# Designing a minibinder for Immunity protein 42

The target is Immunity protein 42 from unclassified Lachnospiraceae, possibly just one domain of it.

Target sequence: MVIGDPCKFGFIIERIREWEASGTYQSGIVFLFLDNTIYPDTVRNTTLNVDLYHLTRDDSPFMNPVIDPDLYELEKDKLFKTLYTEDMETDQDYKYVWWELQEIGDAGFKIFSISNGKKIKIFGAKLRIDDVDLLNMVELDLDEYLSITNELKDYVDHGYEEGYKN

Starting binder, 74 residues: MIPKELKEKLIDFFLEGLEAGILEEALLKVLDIVAEYFNGLSEEDKRETVKEFSKNLKKIIEIYKEKVKEAKKQ

The two are predicted to dock like this:
């Protein structure tokens, strides 16, 4: 299933029922696309009802991004460093990071977002031993973003019943 | 569109995994090759091929599901 725009902000998700040992969890693959970057860089068996169910909860930073117009206006690298420092080093309230994407996190990547109420910035980063590399940032209208996140939530809530169609 | 040569390499790799009896690992490795190919494309080529990429992932997964069913009969 393709959700959103894989050239800008989107997902490719396929449930693989053959990986599910019982009827109690959902397994598959998840690709996140941010501009010219695919996350993760290695395909992983993802427990969908751990990662995507929690990602699409109403109180997640994914579904309910922080709105801070003053912080939003910071220069790209300073903004990213502020979000990273607050969530990963000091506050650990996870206001900006999509920590629910555990398989992407285990692959060494973290995704952060912040809104000004009209637009949203999404940062993809690679964790290193002593530092973090900002890989890319995308900016899109908040309404476009929420349309995509709500489509993902509907797909998750309906048990991944729709597939990609030409 | 995935090139013919790449498709042939993917089929050969998948078949090698089936012969070794490591069906899940073979699927993951085939999907890695396809994703690495896509990730190496230019932005323009990615935009042109992303729907076909998603379609090909689904086809590879369906082949895997059929092979899992065959393996369970044996």
């Amino acid at each position: 299933m393709v959700i959103g725009d894989p050239c800008k902000f989107g997902f490719i998700i396929e449930r693989i029922r053959e990986w599910e040992a019982s009827g109690t969890y959902q397994s598959g693959i998840v690709f996140l696309f941010l501009d010219n970057t695919i996350y993760p860089d290695t395909v992983r068996n993802t427990t969908l009802n751990v990662d995507l169910y929690h990602l699409t909860r109403d109180d997640s930073p994914f579904m309910n991004p922080v709105i801070d117009p003053d912080l939003y206006e910071l220069e790209k690298d300073k903004l990213f460093k502020t979000l990273y420092t607050e969530d990963m080093e000091t506050d650990q309230d996870y206001k900006y990071v999509w920590w629910e994407l555990q398989e992407i996190g285990d692959a060494g990547f973290k995704i952060f977002s912040i809104s000004n109420g009209k637009k949203i910035k999404i940062f993809g980063a690679k964790l290193r031993i002593d530092d973090v590399d900002l890989l890319n940032m995308v900016e899109l209208d908040l309404d476009e973003y929420l349309s995509i996140t709500n489509e993902l939530k509907d797909y998750v809530d309906h048990g991944y019943e729709e597939g990609y169609k030409n | 569109m995935i090139p013919k040569e790449l498709k042939e390499k993917l089929i050969d790799f998948f078949l090698e995994g089936l012969e070794a009896g490591i069906l899940e690992e073979a699927l993951l490795k085939v999907l890695d090759i396809v994703a690495e190919y896509f990730n190496g494309l230019s932005e323009e080529d990615k935009r042109e091929t992303v729907k076909e990429f998603s379609k090909n992932l689904k086809k590879i997964i369906e082949i895997y599901k059929e092979k899992v069913k065959e393996a369970k009969k044996q």

The target's site combines hydrophobic strand residues (Ile12, Ile29, Phe31, Phe33, Ile38), helical Trp19, and loops carrying Pro6, Asn36 and Val43. The binder meets it with helices 2 and 3.

All structures and outcomes here are model predictions, and experiments might show different effects on binding. Each variant is compared with its parent, the best design so far.

## 1. Leu31Tyr + Lys51Leu

Q: What happens when both interface helices change?

A: The pair is predicted to be harmful, and no reliable pose emerges. The parent's Leu31 rests against target Ile29 and Val43, while Lys51 has no steady partner. Tyrosine may crowd that hydrophobic spot, but neither swap is isolated here.

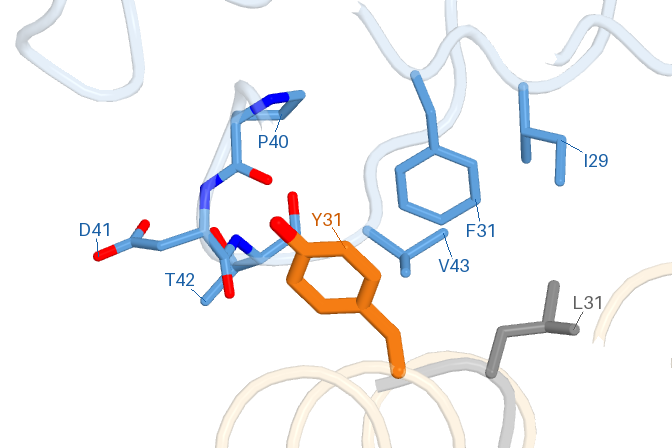
Leu31Tyr overlaid on the parent's pose near target Ile29, Phe31 and Val43, with the old side chain gray, the new orange and target residues blue. The close-ups each come from a single predicted structure, whose polar contacts are dashed; the text follows the consensus of the predictions, so the two can differ.

## 2. Ile61Met

Q: How does methionine compare with isoleucine in helix 3?

A: It is expected to hurt, and the binder's placement becomes uncertain. Ile61 lies against target Glu14 and Ile16, where a stiff, branched side chain may fit better than a flexible one.

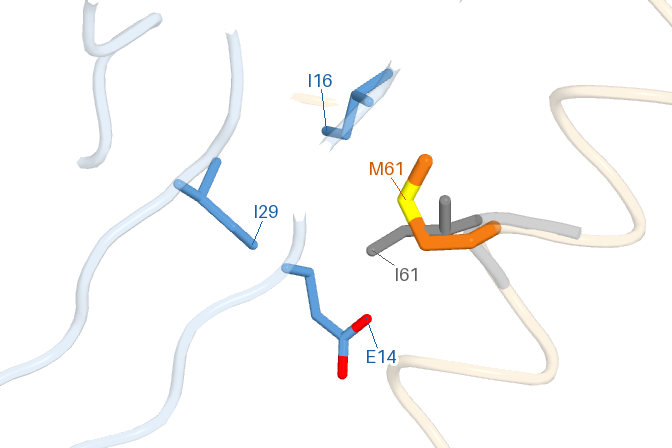
Ile61Met beside target Glu14, Ile16 and Ile29.

## 3. Leu57Val

Q: What does shortening this helix 3 side chain do?

A: The swap is predicted to be harmless, with no real gain. Valine keeps leucine's contact with target Phe31, suggesting that either hydrophobe serves. The parent stays.

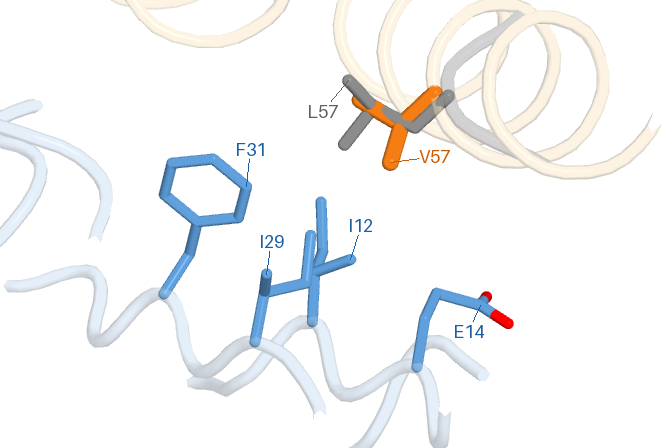
Leu57Val near target Ile12 and Phe31.

## 4. Val50Ser + Ser54Ala

Q: What follows from moving a hydroxyl one turn along helix 3?

A: This is expected to help, and the variant becomes the parent. Ser50 keeps valine's contact with target Pro6 and adds a hydrogen bond to Asn36. Where Ser54 only grazed the target, Ala54 nestles against its Pro6, Ile12 and Phe33. Both seem better matched to their surroundings, though their contributions cannot be separated.

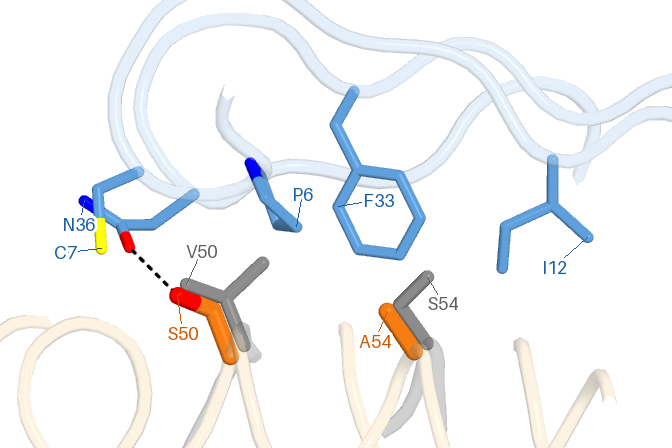
Val50Ser + Ser54Ala near target Pro6, Phe33 and Asn36, with the old binder overlaid on the new pose.

## 5. Lys51Leu

Q: How does this helix 3 swap fare alone?

A: It is predicted to be harmful. In the current parent, Lys51 touches target Cys7. Leucine meets target Pro6 instead, and binder Ser50 loses its own contact there. Lysine's reach may suit this loop better.

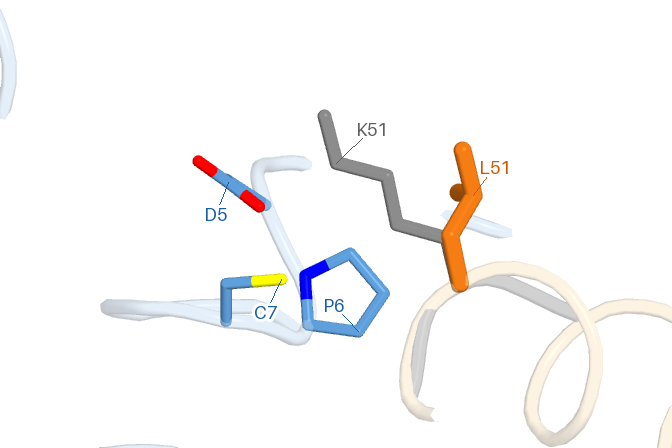
Lys51Leu beside target Asp5, Pro6 and Cys7.

## 6. Leu15Ile + Asn39Asp

Q: What about an isomer in helix 1 and an acid in helix 2?

A: Together they are expected to hurt badly. Binder position 15 has no steady target contact either way. Asn39 hydrogen-bonds to the backbone of target Ile38, whereas aspartate merely touches that residue. Losing the amide donor is a plausible cause, though Ile15 could also disturb the fold.

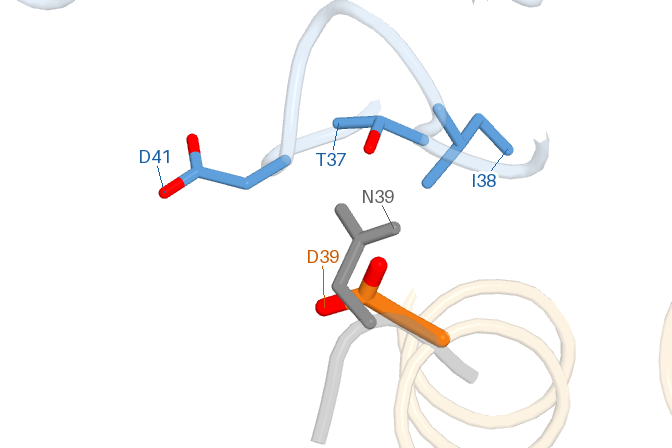
Asn39Asp near target Thr37, Ile38 and Asp41.

## 7. Leu31Tyr + Lys69Tyr

Q: What does a tyrosine on each interface helix do?

A: The pair is predicted to be very harmful, leaving no dependable pose. The parent's Leu31 sits among target Ile29, Phe31 and Val43, while Lys69 only brushes target Glu18. Both Tyr31 variants lose their pose, which points to crowding without proving it.

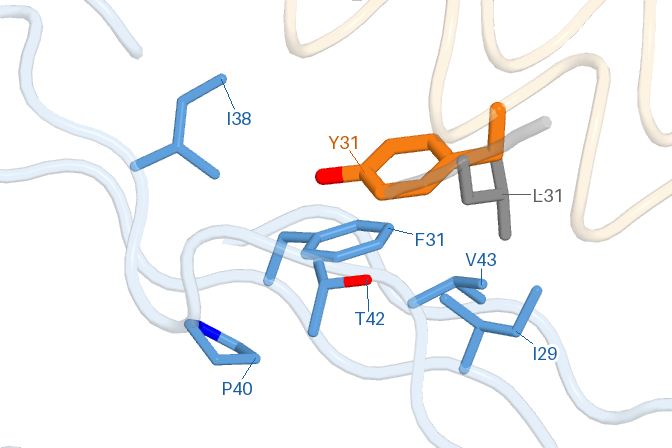
Leu31Tyr among target Ile29, Phe31 and Val43.

## 8. Phe53Thr

Q: How does threonine compare with an aromatic ring in helix 3?

A: Threonine is predicted to be helpful and is carried forward. Phe53 leaned on target Phe33, whereas Thr53 scarcely reaches target Ile38. Binder Ala35 now meets Ile38, so removing bulk may let helix 2 settle closer.

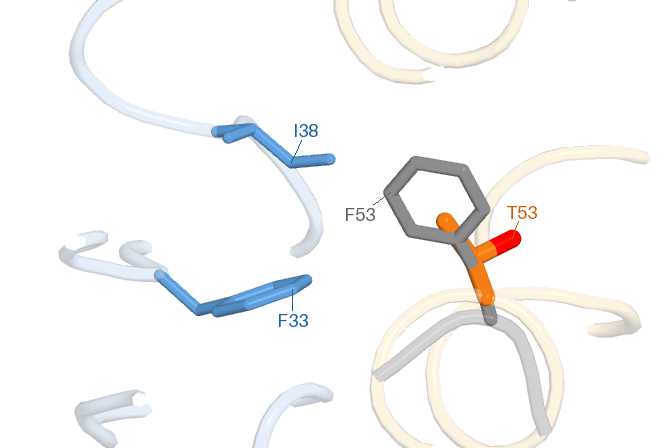
Phe53Thr beside target Phe33 and Ile38.

## 9. Glu24Tyr + Ser50Trp

Q: What do aromatics do at these two polar positions?

A: They are expected to hurt severely. In helix 2, Tyr24 keeps glutamate's contact with target Trp19 and adds Asn45. Trp50 touches target Pro6 and Cys7 but forfeits serine's hydrogen bond to Asn36. Binder Leu31 also loses target Ile29, suggesting that the added bulk shifts the interface.

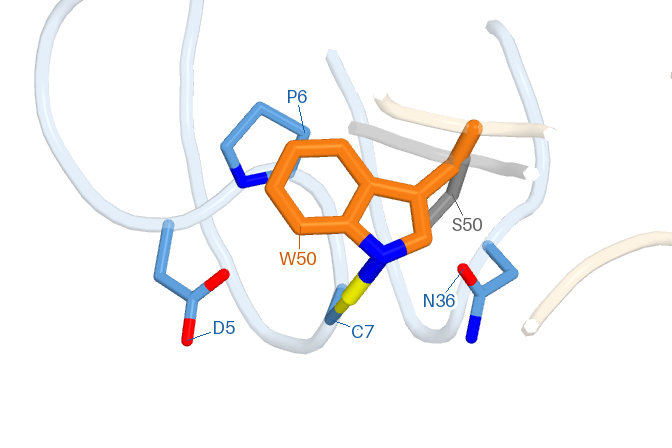
Ser50Trp near target Pro6, Cys7 and Asn36.

## 10. Leu27Tyr

Q: What happens with a ring at this helix 2 position?

A: The swap is predicted to be very harmful. Tyrosine keeps leucine's contact with target Trp19 and reaches Ile29, which binder Leu31 loses. The ring appears to displace a well-fitted neighbor.

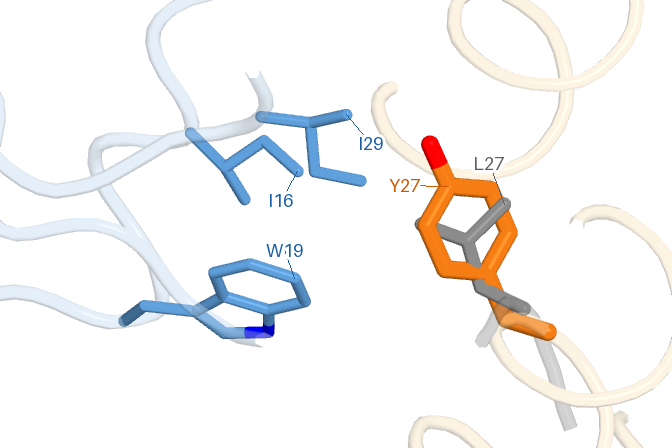
Leu27Tyr beside target Ile16, Trp19 and Ile29.

## 11. Asp32Asn + Arg47Lys

Q: What comes of two conservative swaps?

A: They are expected to help, and both pass into the parent. In helix 2, Asn32 retains aspartate's contact with target Thr42 and its hydrogen bond to the Val43 backbone, and now also packs against Val43. Helix 3's position 47 remains marginal. A neutral amide may sit more comfortably near target Asp41, but neither swap is tested alone.

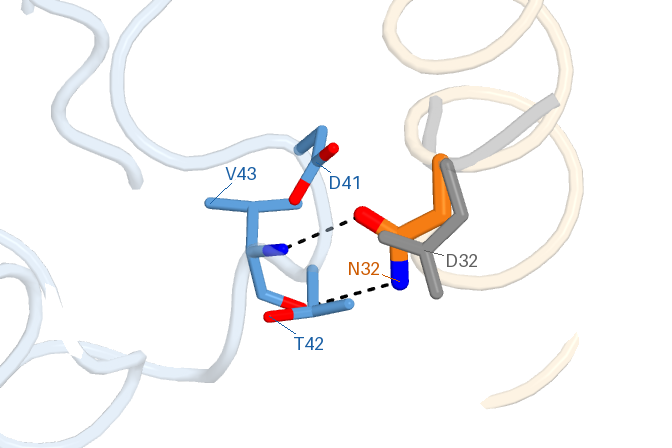
Asp32Asn near target Asp41, Thr42 and Val43.

## 12. Tyr64Phe + Lys65Arg

Q: How do close relatives fare late in helix 3?

A: This pair is predicted to be harmful. Phe64 still touches target Ile16 and Trp19 but lacks the hydroxyl that bonded to Trp19. Arg65 preserves lysine's salt bridge to target Glu14 and hydrogen bond to the Arg15 backbone, yet loses contact with Ile16. Either loss could matter.

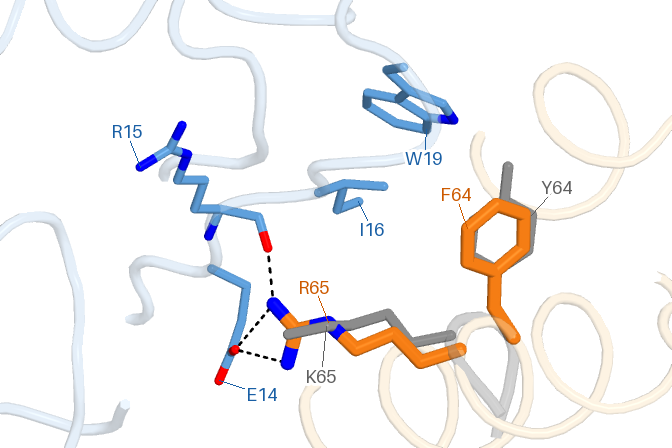
Tyr64Phe + Lys65Arg beside target Glu14, Arg15, Ile16 and Trp19.

## 13. Ala35Leu + Thr53Phe

Q: What does more bulk around target Ile38 do?

A: It is expected to hurt. Ala35 touched target Ile38 and Asp41; leucine reaches Phe31, Ile38, Thr42 and Val43. The restored Phe53 also presses on Ile38. Meanwhile, binder Leu31 loses target Ile29 and Phe31, which suggests overfilling.

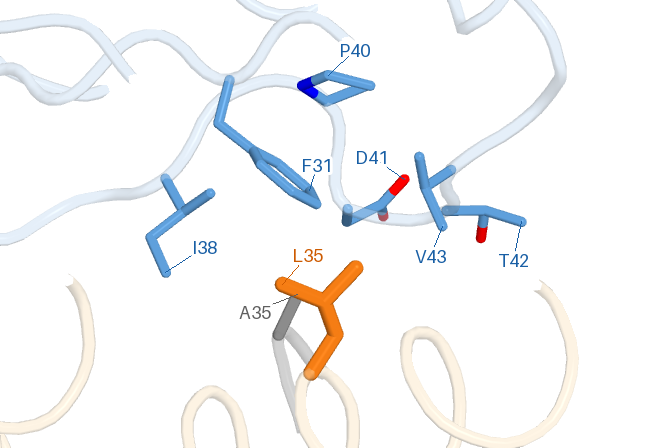
Ala35Leu among target Phe31, Ile38, Thr42 and Val43.

## 14. Asn32Met + Tyr64Phe

Q: What if both positions become nonpolar?

A: The combination is predicted to be very harmful. Met32 only skims target Asp41 and Val43, giving up asparagine's backbone hydrogen bond, and Phe64 again cannot bond to target Trp19. The drop exceeds that in variant 12, hinting that Met32 adds a cost.

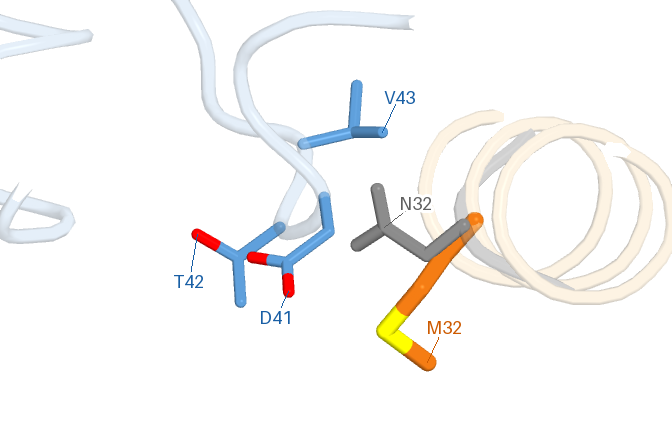
Asn32Met near target Asp41, Thr42 and Val43.

## 15. Lys46Asn + Leu57Glu

Q: How do an amide and an acid fare in helix 3?

A: They are expected to hurt greatly, and no trustworthy pose remains. The parent's Lys46 touches target Asn36, and its Leu57 covers target Ile12 and Phe31. Burying a charge on that hydrophobic patch is the likelier problem.

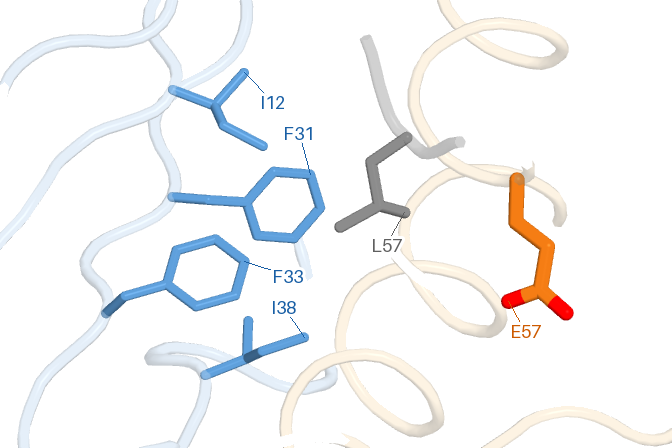
Leu57Glu overlaid on the parent's pose near target Ile12, Phe31 and Phe33.

## 16. Leu28Met + Leu57Gln

Q: What about longer, uncharged replacements for two leucines?

A: The pair is predicted to be very harmful. In helix 2, Met28 keeps leucine's contacts with target Trp19, Val43 and Arg44 and adds Asn45. Gln57 still meets target Ile12 and Phe31, but its polar amide probably suits them poorly.

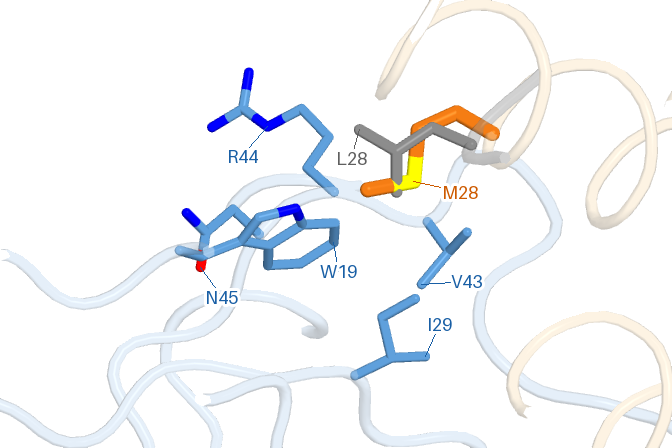
Leu28Met near target Trp19, Val43, Arg44 and Asn45.

## 17. Leu28Met

Q: What does the methionine do alone?

A: It is expected to hurt, though less than with Gln57, implying a separate cost for glutamine. Met28 adds target Ile29 and Asn45 to leucine's partners, while binder Leu31 again loses Ile29. Extra reach seems to disturb the existing fit.

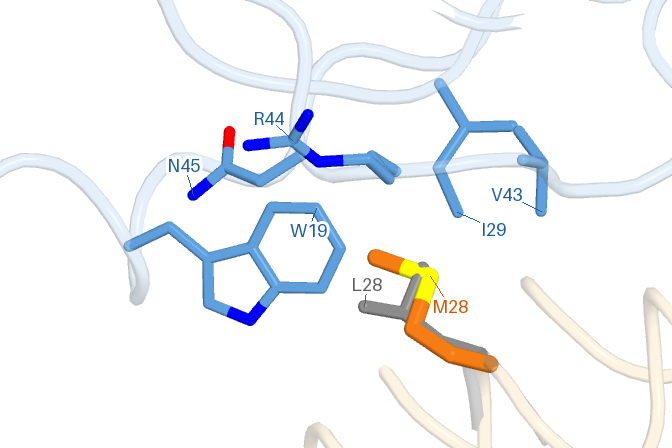
Leu28Met beside target Trp19, Ile29 and Val43.

## What this target wants from a binder

The best design is variant 11, carrying Asp32Asn + Arg47Lys + Val50Ser + Phe53Thr + Ser54Ala. It is predicted to be far better than the start, with a confidently modelled interface.

Final sequence: MIPKELKEKLIDFFLEGLEAGILEEALLKVLNIVAEYFNGLSEEDKKETSKETAKNLKKIIEIYKEKVKEAKKQ

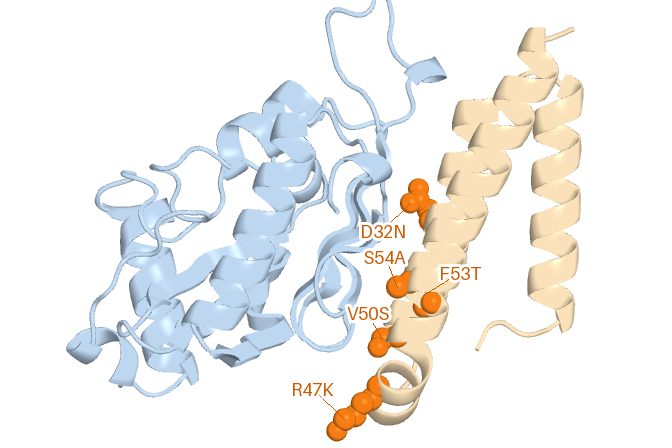
The final complex, with the target pale blue, the binder pale orange and side chains that differ from the start as orange spheres.

The predictions favor moderately sized aliphatic side chains over the target's hydrophobic surface. Binder leucines 27, 28 and 31 cover target Trp19, Ile29, Phe31 and Val43. Binder position 57 takes leucine or valine against target Phe31, and 61 prefers isoleucine to methionine. Small residues appear to suit 35, 53 and 54.

Around this core, the favored design has binder Asn32 and Asn39 bonding to the target backbone, Ser50 to target Asn36, and Tyr64 to target Trp19. Binder Lys65 pairs with target Glu14, and Lys51 reaches target Cys7. Much of the support for these choices comes from paired swaps, so their individual weight is uncertain.

The predictions argue against polar side chains at binder position 57, against removing those hydrogen bonds, and against bulk that parts binder Leu31 from target Ile29, even when the larger side chain makes new contacts.